# A nanobody against Rhodobacterales dihydrodipicolinate reductase

A phenylalanine on a loop was the most distinctive residue of this site on dihydrodipicolinate reductase from Rhodobacterales, where strands and loops presented a mix of hydrophobic and charged side chains. Every structure and binding outcome described here was computed, not measured.

Target sequence: MSRLFKTLSLSAAVFGLLATSALAEGFQRVEDEANFVKLVKDRDLKRFGIRLQVSDSGQIVGRAFGQDVTGKWDWQNGFFCRDLYLSGKALDPDNCQLVEVRGNTVRFTSDMGRGDSAALRIE

Starting nanobody: QLQLVESGGGLVQAGGSLRLSCTASGSAKALGWFRQGPGKEREFVASISVGSGSTYYVDSVKGRFTISRDNAKNTLYLQMNSLKSEDTAVYYCAALLVRSIFKRDHWGKGTRVTVSS

The predicted pose of the binder on its target:
């Protein structure tokens, strides 16, 4: 009885710690375009010096360092793919990004999740 | 890879002037200045687009601050005139690169500006 409990407790504790550590990040992938639109429509996405709006019509508008940002996006195979322009000049062409959410924070990871990440607040 | 090094900060009396410099190794699409005053969040100050040359200023510095760039030296300047005590802050240089909008930027150590009355 006590030996079985100790063994189960140790196994559960080790497995639980690993599972708890994996879940502690709290970000969940957004795979569905409809859920992405519901998340961002009619709201600002903000980070330092950057404010963007992502419309359900496939448009991106905003400001970065006070300069005008425009762009277009579409959803391809579970990724947010977009072109961006800064003051009318190409800034970041043809990148597809992994999208994740945690509360009021959306995280974009370039190169379909293999590149750099940035988190923006949803407000 | 990208390195941003600010200089030119110091102590100056109200009504005085300072010129900040930033060397930026690497290609940028826009360059800008941010500042963080005591007990405040970091805020945008001014920017210049590399491609178009368009400049932008926060209202509190318009007419007093001038952002400029030396393309040959990859150096960004902020000329600060008619300084006020509320301009006291650590000033940071930043660059927008290809993909920077969805990419974490590095911030330099900054350069301190103190405006005494």
């Amino acid at each position: 009885m006590s030996r079985l409990f100790k063994t189960l407790s140790l196994s559960a504790a080790v497995f639980g710690l690993l599972a708890t550590s994996a879940l502690a990040e709290g970000f969940q992938r957004v795979e569905d375009e409809a859920n992405f639109v519901k998340l961002v429509k009619d709201r600002d996405l903000k980070r330092f010096g950057i404010r963007l709006q992502v419309s359900d019509s496939g448009q991106i508008v905003g400001r970065a360092f006070g300069q005008d940002v425009t762009g277009k996006w579409d959803w391809q195979n579970g990724f947010f793919c977009r072109d961006l322009y800064l003051s009318g000049k190409a800034l970041d062409p043809d990148n597809c990004q992994l999208v994740e959410v945690r509360g009021n924070t959306v995280r974009f990871t370039s190169d379909m999740g293999r590149g750099d990440s940035a988190a923006l607040r949803i407000e | 890879q990208l390195q941003l090094v600010e200089s030119g900060g110091g102590l100056v009396q109200a009504g005085g002037s300072l010129r900040l410099s930033c060397t930026a190794s690497g290609s940028a699409k826009a360059l800008g200045w941010f500042r963080q005053g005591p007990g405040k969040e970091r805020e945008f100050v001014a920017s210049i687009s590399v491609g178009s040359g368009s400049t932008y200023y926060v209202d509190s510095v318009k007419g007093r601050f001038t952002i400029s760039r030396d393309n040959a030296k990859n150096t960004l300047y902020l000329q600060m005139n008619s300084l006020k005590s509320e301009d006291t802050a650590v000033y940071y240089c930043a660059a927008l690169l290809v993909r920077s909008i969805f990419k974490r930027d590095h911030w330099g150590k900054g350069t301190r500006v103190t405006v005494s009355s």

Residues were numbered sequentially along each chain, not by an antibody scheme.

## 1. Leucine in place of Ala30

Leucine in place of the binder's Ala30 improved predicted binding. The starting design had no reliable placement on the target, whereas this variant docked with Leu30 against the target's Ala64, Phe65, Gln67 and Leu86. The longer side chain probably covered a largely nonpolar patch beyond alanine's reach. This variant became the current lead.

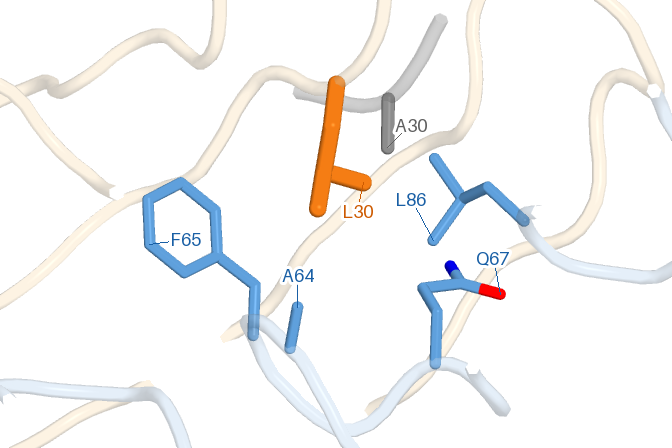
Leucine (orange) in place of Ala30 (gray), with target Ala64, Phe65, Gln67 and Leu86 in blue. Only one of the repeated predictions is pictured each time, with dashes for its possible hydrogen bonds; the description keeps to bonds found in a majority of the models.

## 2. Histidine in place of Ser47

Histidine in place of Ser47 greatly reduced predicted binding. The serine had rested against target Phe65 and hydrogen-bonded to its backbone and to Gln67. The variant could not be placed reliably, suggesting that a ring did not fit this close polar contact.

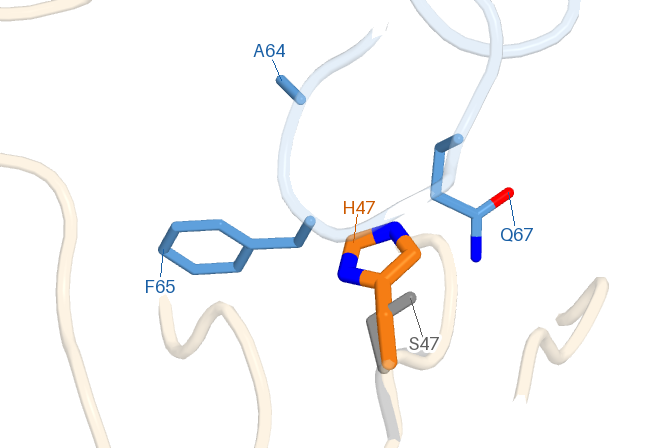
Histidine in place of Ser47, overlaid on the earlier pose beside target Ala64, Phe65 and Gln67.

## 3. Glutamate in place of Gly51, asparagine in place of Asp105

This pair left predicted binding essentially unchanged. Position 51 only grazed target Lys89 with either residue, while Asp105's salt bridge to target Arg47 gave way to a faint contact. The bridge appeared dispensable, at least in this combination.

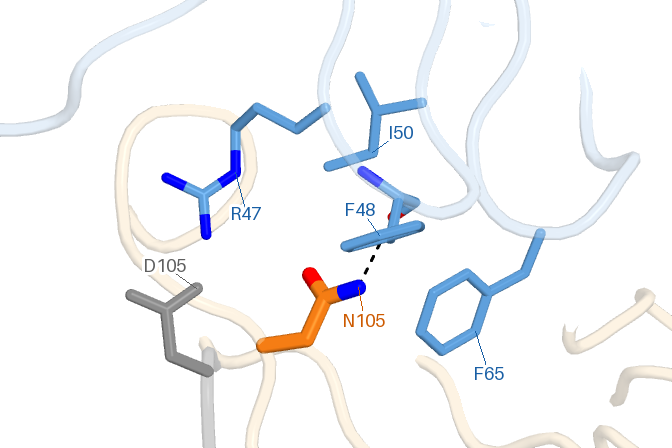
Asparagine in place of Asp105 near target Arg47 and Phe48, with the old binder overlaid on the new pose.

## 4. Lysine in place of Arg99

With lysine in place of Arg99, predicted binding was about the same. Lysine still lay against target Asp92 but lacked arginine's salt bridges to Asp92 and Asp111. New contacts may have compensated: binder Ile101 made a backbone hydrogen bond to target Arg47, and binder Phe102 met target Gln97.

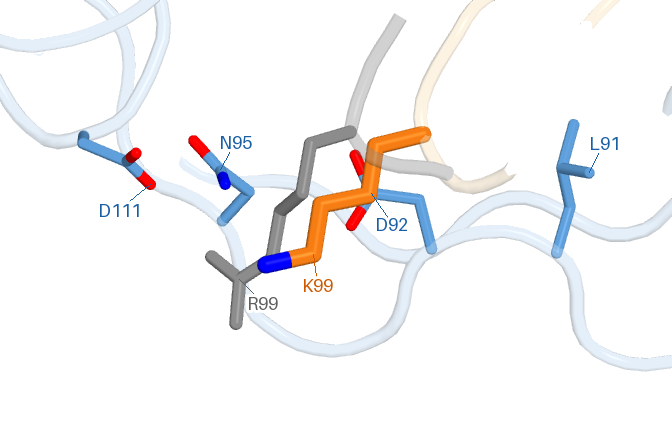
Lysine in place of Arg99, with target Asp92 and Asp111.

## 5. Tyrosine in place of Leu30, glutamate in place of Gly51

By the model, this variant was less likely to bind. Tyrosine kept leucine's contacts with target Gln67 and Leu86 but lost Ala64 and Phe65, and binder Ser54 lost its backbone hydrogen bond to Gln67. Gains, including a salt bridge from Glu51 to target Lys89, did not make up the difference. Since Glu51 had been tolerated in variant 3, tyrosine was the likelier cause.

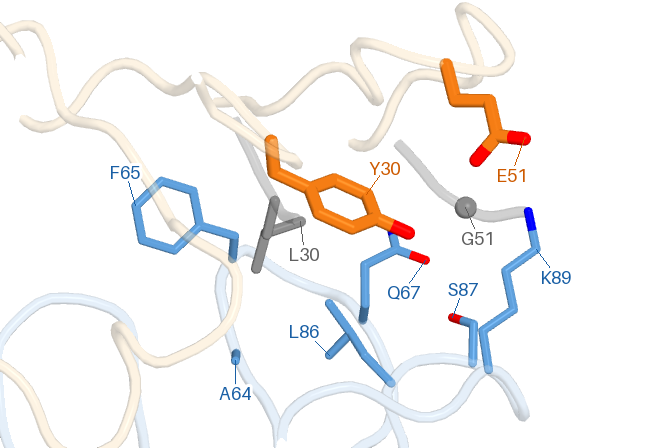
Tyrosine in place of Leu30 and glutamate in place of Gly51, with target Phe65, Gln67, Leu86 and Lys89.

## 6. Tryptophan in place of Phe102

Tryptophan in place of Phe102 made no appreciable difference to predicted binding. The larger ring kept target Leu52 and Leu120 and exchanged Ile50 for Leu84 and Ala118, suggesting a roomy hydrophobic surface. The residue also gained a backbone hydrogen bond to target Arg47, while binder Arg99 lost its salt bridge to Asp92.

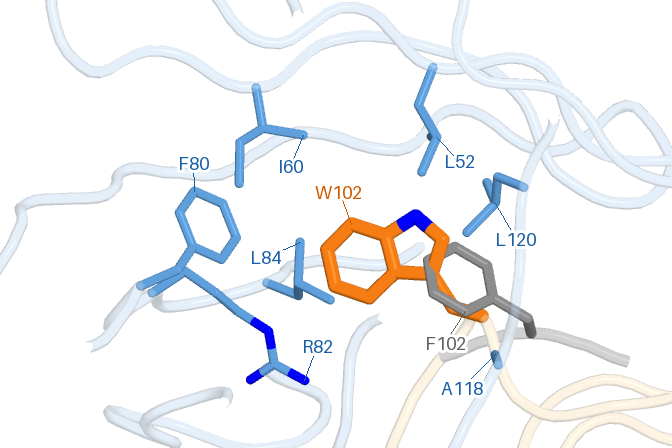
Tryptophan in place of Phe102, with target Leu52, Leu84, Ala118 and Leu120.

## 7. Alanine in place of Ser47, threonine in place of Ser54

Predicted binding fell sharply with these mutations, and no dependable pose remained. Both serines had hydrogen-bonded to target Gln67, position 54 through a backbone bond. Loss of the Ser47 hydroxyl would fit variant 2, although the threonine could also have contributed.

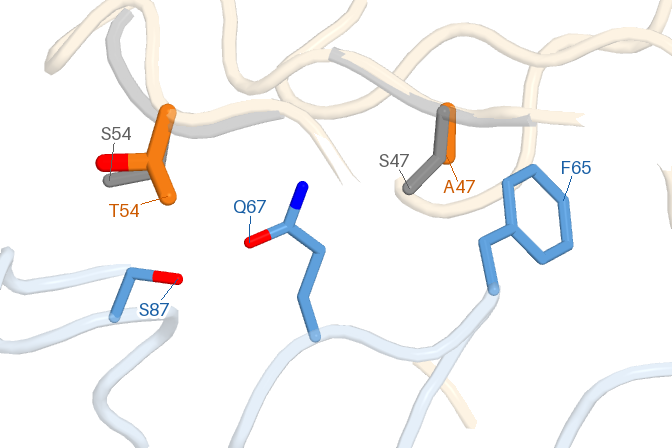
Alanine in place of Ser47 and threonine in place of Ser54, overlaid on the earlier pose near target Phe65 and Gln67.

## 8. Valine in place of Phe102

Valine in place of Phe102 left the design about as likely to bind, by the model. It retained target Ile50 and met Arg47, but no longer reached Leu52 or Leu120. An aromatic ring thus seemed unnecessary here.

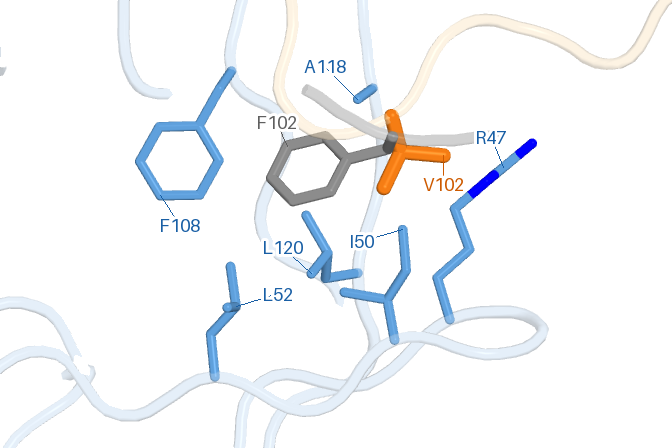
Valine in place of Phe102, with target Arg47, Ile50, Leu52 and Leu120.

## 9. Asparagine in place of both Gly32 and Ser52

The two asparagines greatly reduced predicted binding and left the docking uncertain. Gly32 had brushed target Phe65, and Ser52 had leaned on target Lys89. A side chain at position 32 may have crowded Phe65, but neither mutation was tested alone.

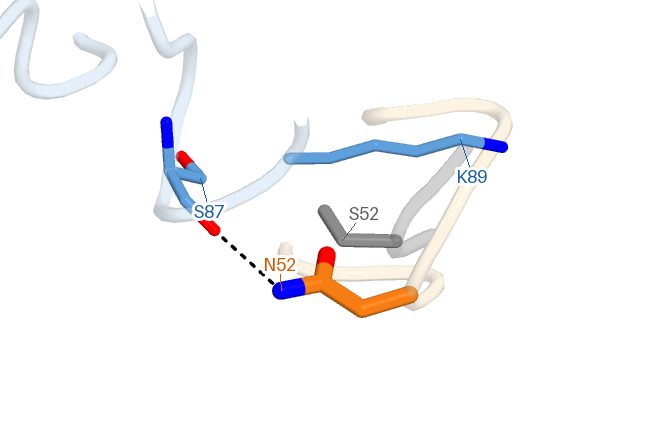
Asparagine in place of Ser52, with target Ser87 and Lys89.

## 10. Serine in place of Leu30, leucine in place of Phe102

The model made this variant far less likely to bind and could not settle its position. Leu30 had covered the target patch around Phe65, and Phe102 the one around Leu52. Because position 102 had accepted other hydrophobic residues, suspicion fell on the small, polar serine.

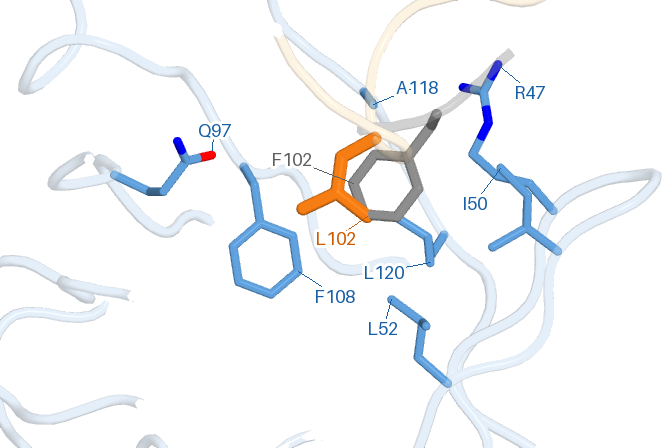
Leucine in place of Phe102, with target Ile50, Leu52 and Leu120.

## 11. Isoleucine in place of Leu30, tyrosine in place of Ser49

Together these mutations reduced predicted binding, and the pose became unreliable. Ser49 had skimmed target Gln67 and Leu86, which Leu30 also contacted. Either a bulky tyrosine or isoleucine's branching near the backbone could have disturbed that shared surface.

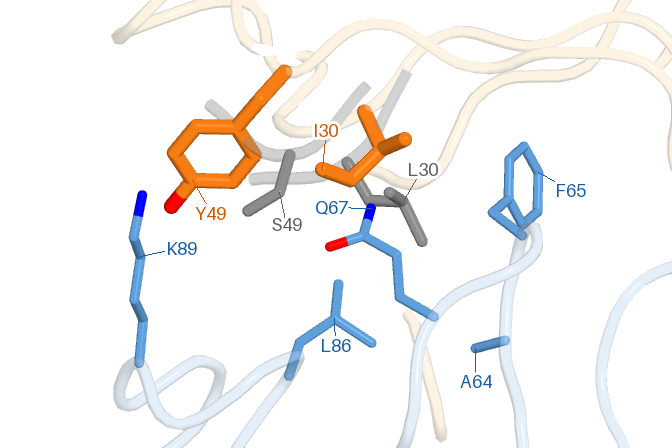
Isoleucine in place of Leu30 and tyrosine in place of Ser49, with target Phe65, Gln67 and Leu86.

## 12. Leucine in place of Tyr56

Predicted binding was reduced by leucine in place of Tyr56. The tyrosine had lain against target Gly66, and without it no convincing complex emerged. Glycine leaves the backbone exposed, which may suit a flat ring better than a branched side chain.

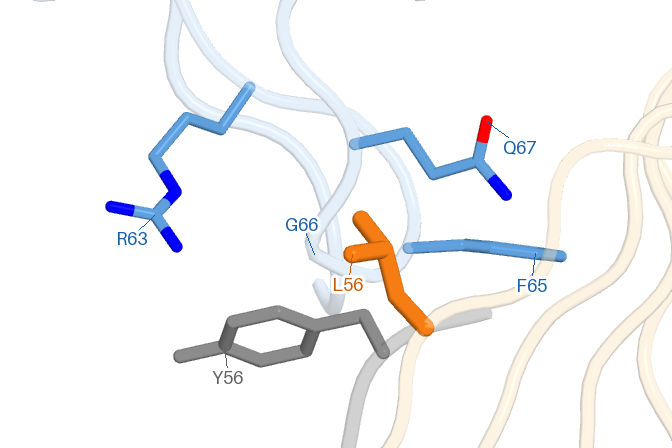
Leucine in place of Tyr56, with target Arg63 and Gly66.

## 13. Lysine in place of Leu30, tryptophan in place of Phe102

This combination was far less likely to bind, by the model, and had no trustworthy pose. Tryptophan alone had been neutral in variant 6, which pointed to the lysine. Its charge was probably ill suited to the patch that Leu30 had covered, including target Ala64, Phe65 and Leu86.

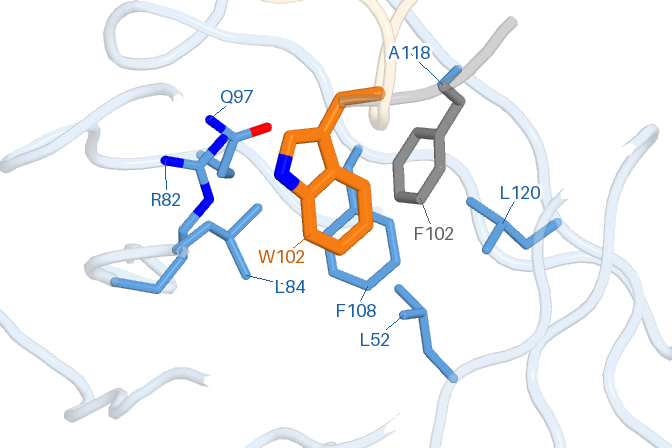
Tryptophan in place of Phe102, with target Leu52, Leu84 and Phe108.

## 14. Isoleucine in place of Arg99

Isoleucine in place of Arg99 left predicted binding roughly unchanged. Contact with target Asp92 survived, but the salt bridges went. Nearby contacts shifted, with binder Phe102 trading target Leu120 for Phe80 and Gln97, and binder Arg104 bonding backbone to backbone with target Ser117. Position 99 apparently needed no charge.

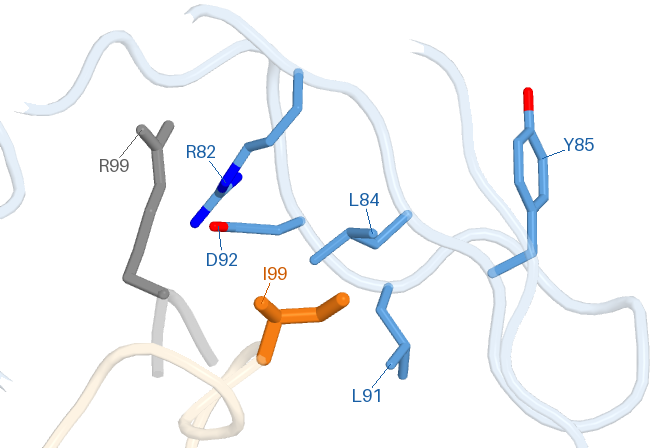
Isoleucine in place of Arg99 near target Leu91 and Asp92, with the old binder overlaid on the new pose.

## 15. Glycine in place of Lys103

Glycine in place of Lys103 greatly improved predicted binding. The contacts did not explain why: the backbone hydrogen bond to target Arg47 persisted, and binder Phe102 lost target Leu120. Removing a positive charge near Arg47, or freeing the loop's backbone, may have helped. This variant, carrying Leu30 and Gly103, became the current lead.

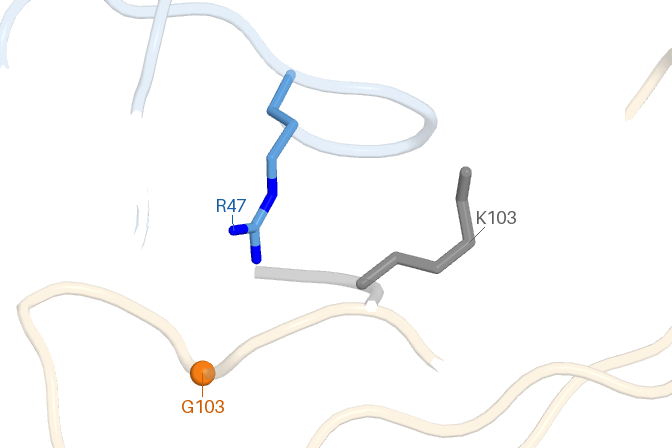
Glycine in place of Lys103 beside target Arg47, with the old binder overlaid on the new pose.

## 16. Valine in place of Ser49

With valine in place of Ser49, predicted binding stayed level with the current lead. Valine sat more fully against target Gln67 and Leu86, and binder Ser54 gained a hydrogen bond to Gln67. However, binder Leu30 lost its contact with Gln67, so the changes may have cancelled. The mutation was not kept.

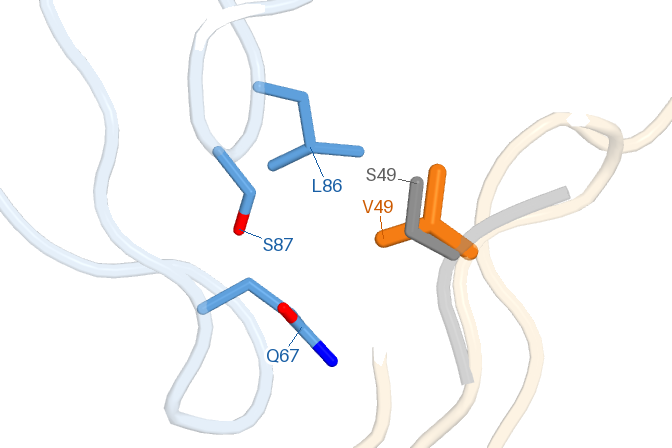
Valine in place of Ser49, with target Gln67, Leu86 and Ser87.

## 17. Aspartate in place of Leu97, leucine in place of Phe102

This pair improved predicted binding, and both mutations were kept. In the current lead Phe102 had contacted target Leu52, whereas leucine also reached Ile50 and Val69. Leu97 had lacked a consistent partner, and aspartate sat near target Asp116, normally an unfavorable pairing. Binder Ser100 also gained a backbone hydrogen bond to target Gln97. Better packing may have outweighed the repulsion, but neither mutation could be credited alone.

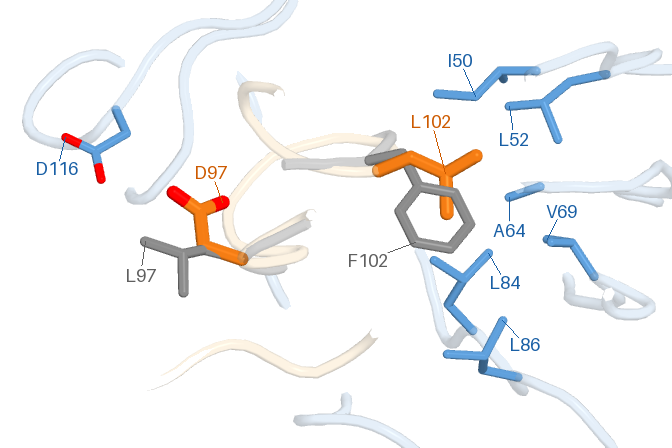
Aspartate in place of Leu97 and leucine in place of Phe102, with target Ile50, Leu52, Val69 and Asp116.

## What the predictions favored

Variant 17 was the best overall and, by the model, far more likely to bind than the start. It carried Leu30, Asp97, Leu102 and Gly103.

Final sequence: QLQLVESGGGLVQAGGSLRLSCTASGSAKLLGWFRQGPGKEREFVASISVGSGSTYYVDSVKGRFTISRDNAKNTLYLQMNSLKSEDTAVYYCAALDVRSILGRDHWGKGTRVTVSS

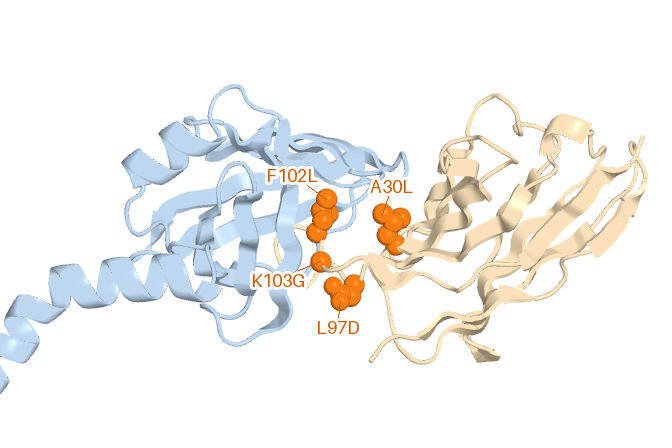
The final complex, with the target pale blue, the binder pale orange and side chains that differ from the start as orange spheres.

The predictions favored a binder that enclosed target Phe65, here with Leu30, Phe34, Phe44, Ala94 and Leu96. Around that residue they preferred leucine at binder position 30, a small hydrogen-bonding serine at 47, and tyrosine at 56 against target Gly66.

On the target's strands, binder Ile101 and Leu102 supplied hydrophobic contact around Leu52, and position 102 accepted nonpolar side chains of several sizes. Glycine was strongly preferred to lysine at 103, beside target Arg47. Salt bridges from binder positions 99 and 105 seemed to matter little.

The mutations to avoid were histidine at 47 and leucine at 56. Paired mutations also argued, less conclusively, against polar, charged or aromatic residues at 30, losing the hydroxyl at 47, and adding bulky side chains at 32 or 49.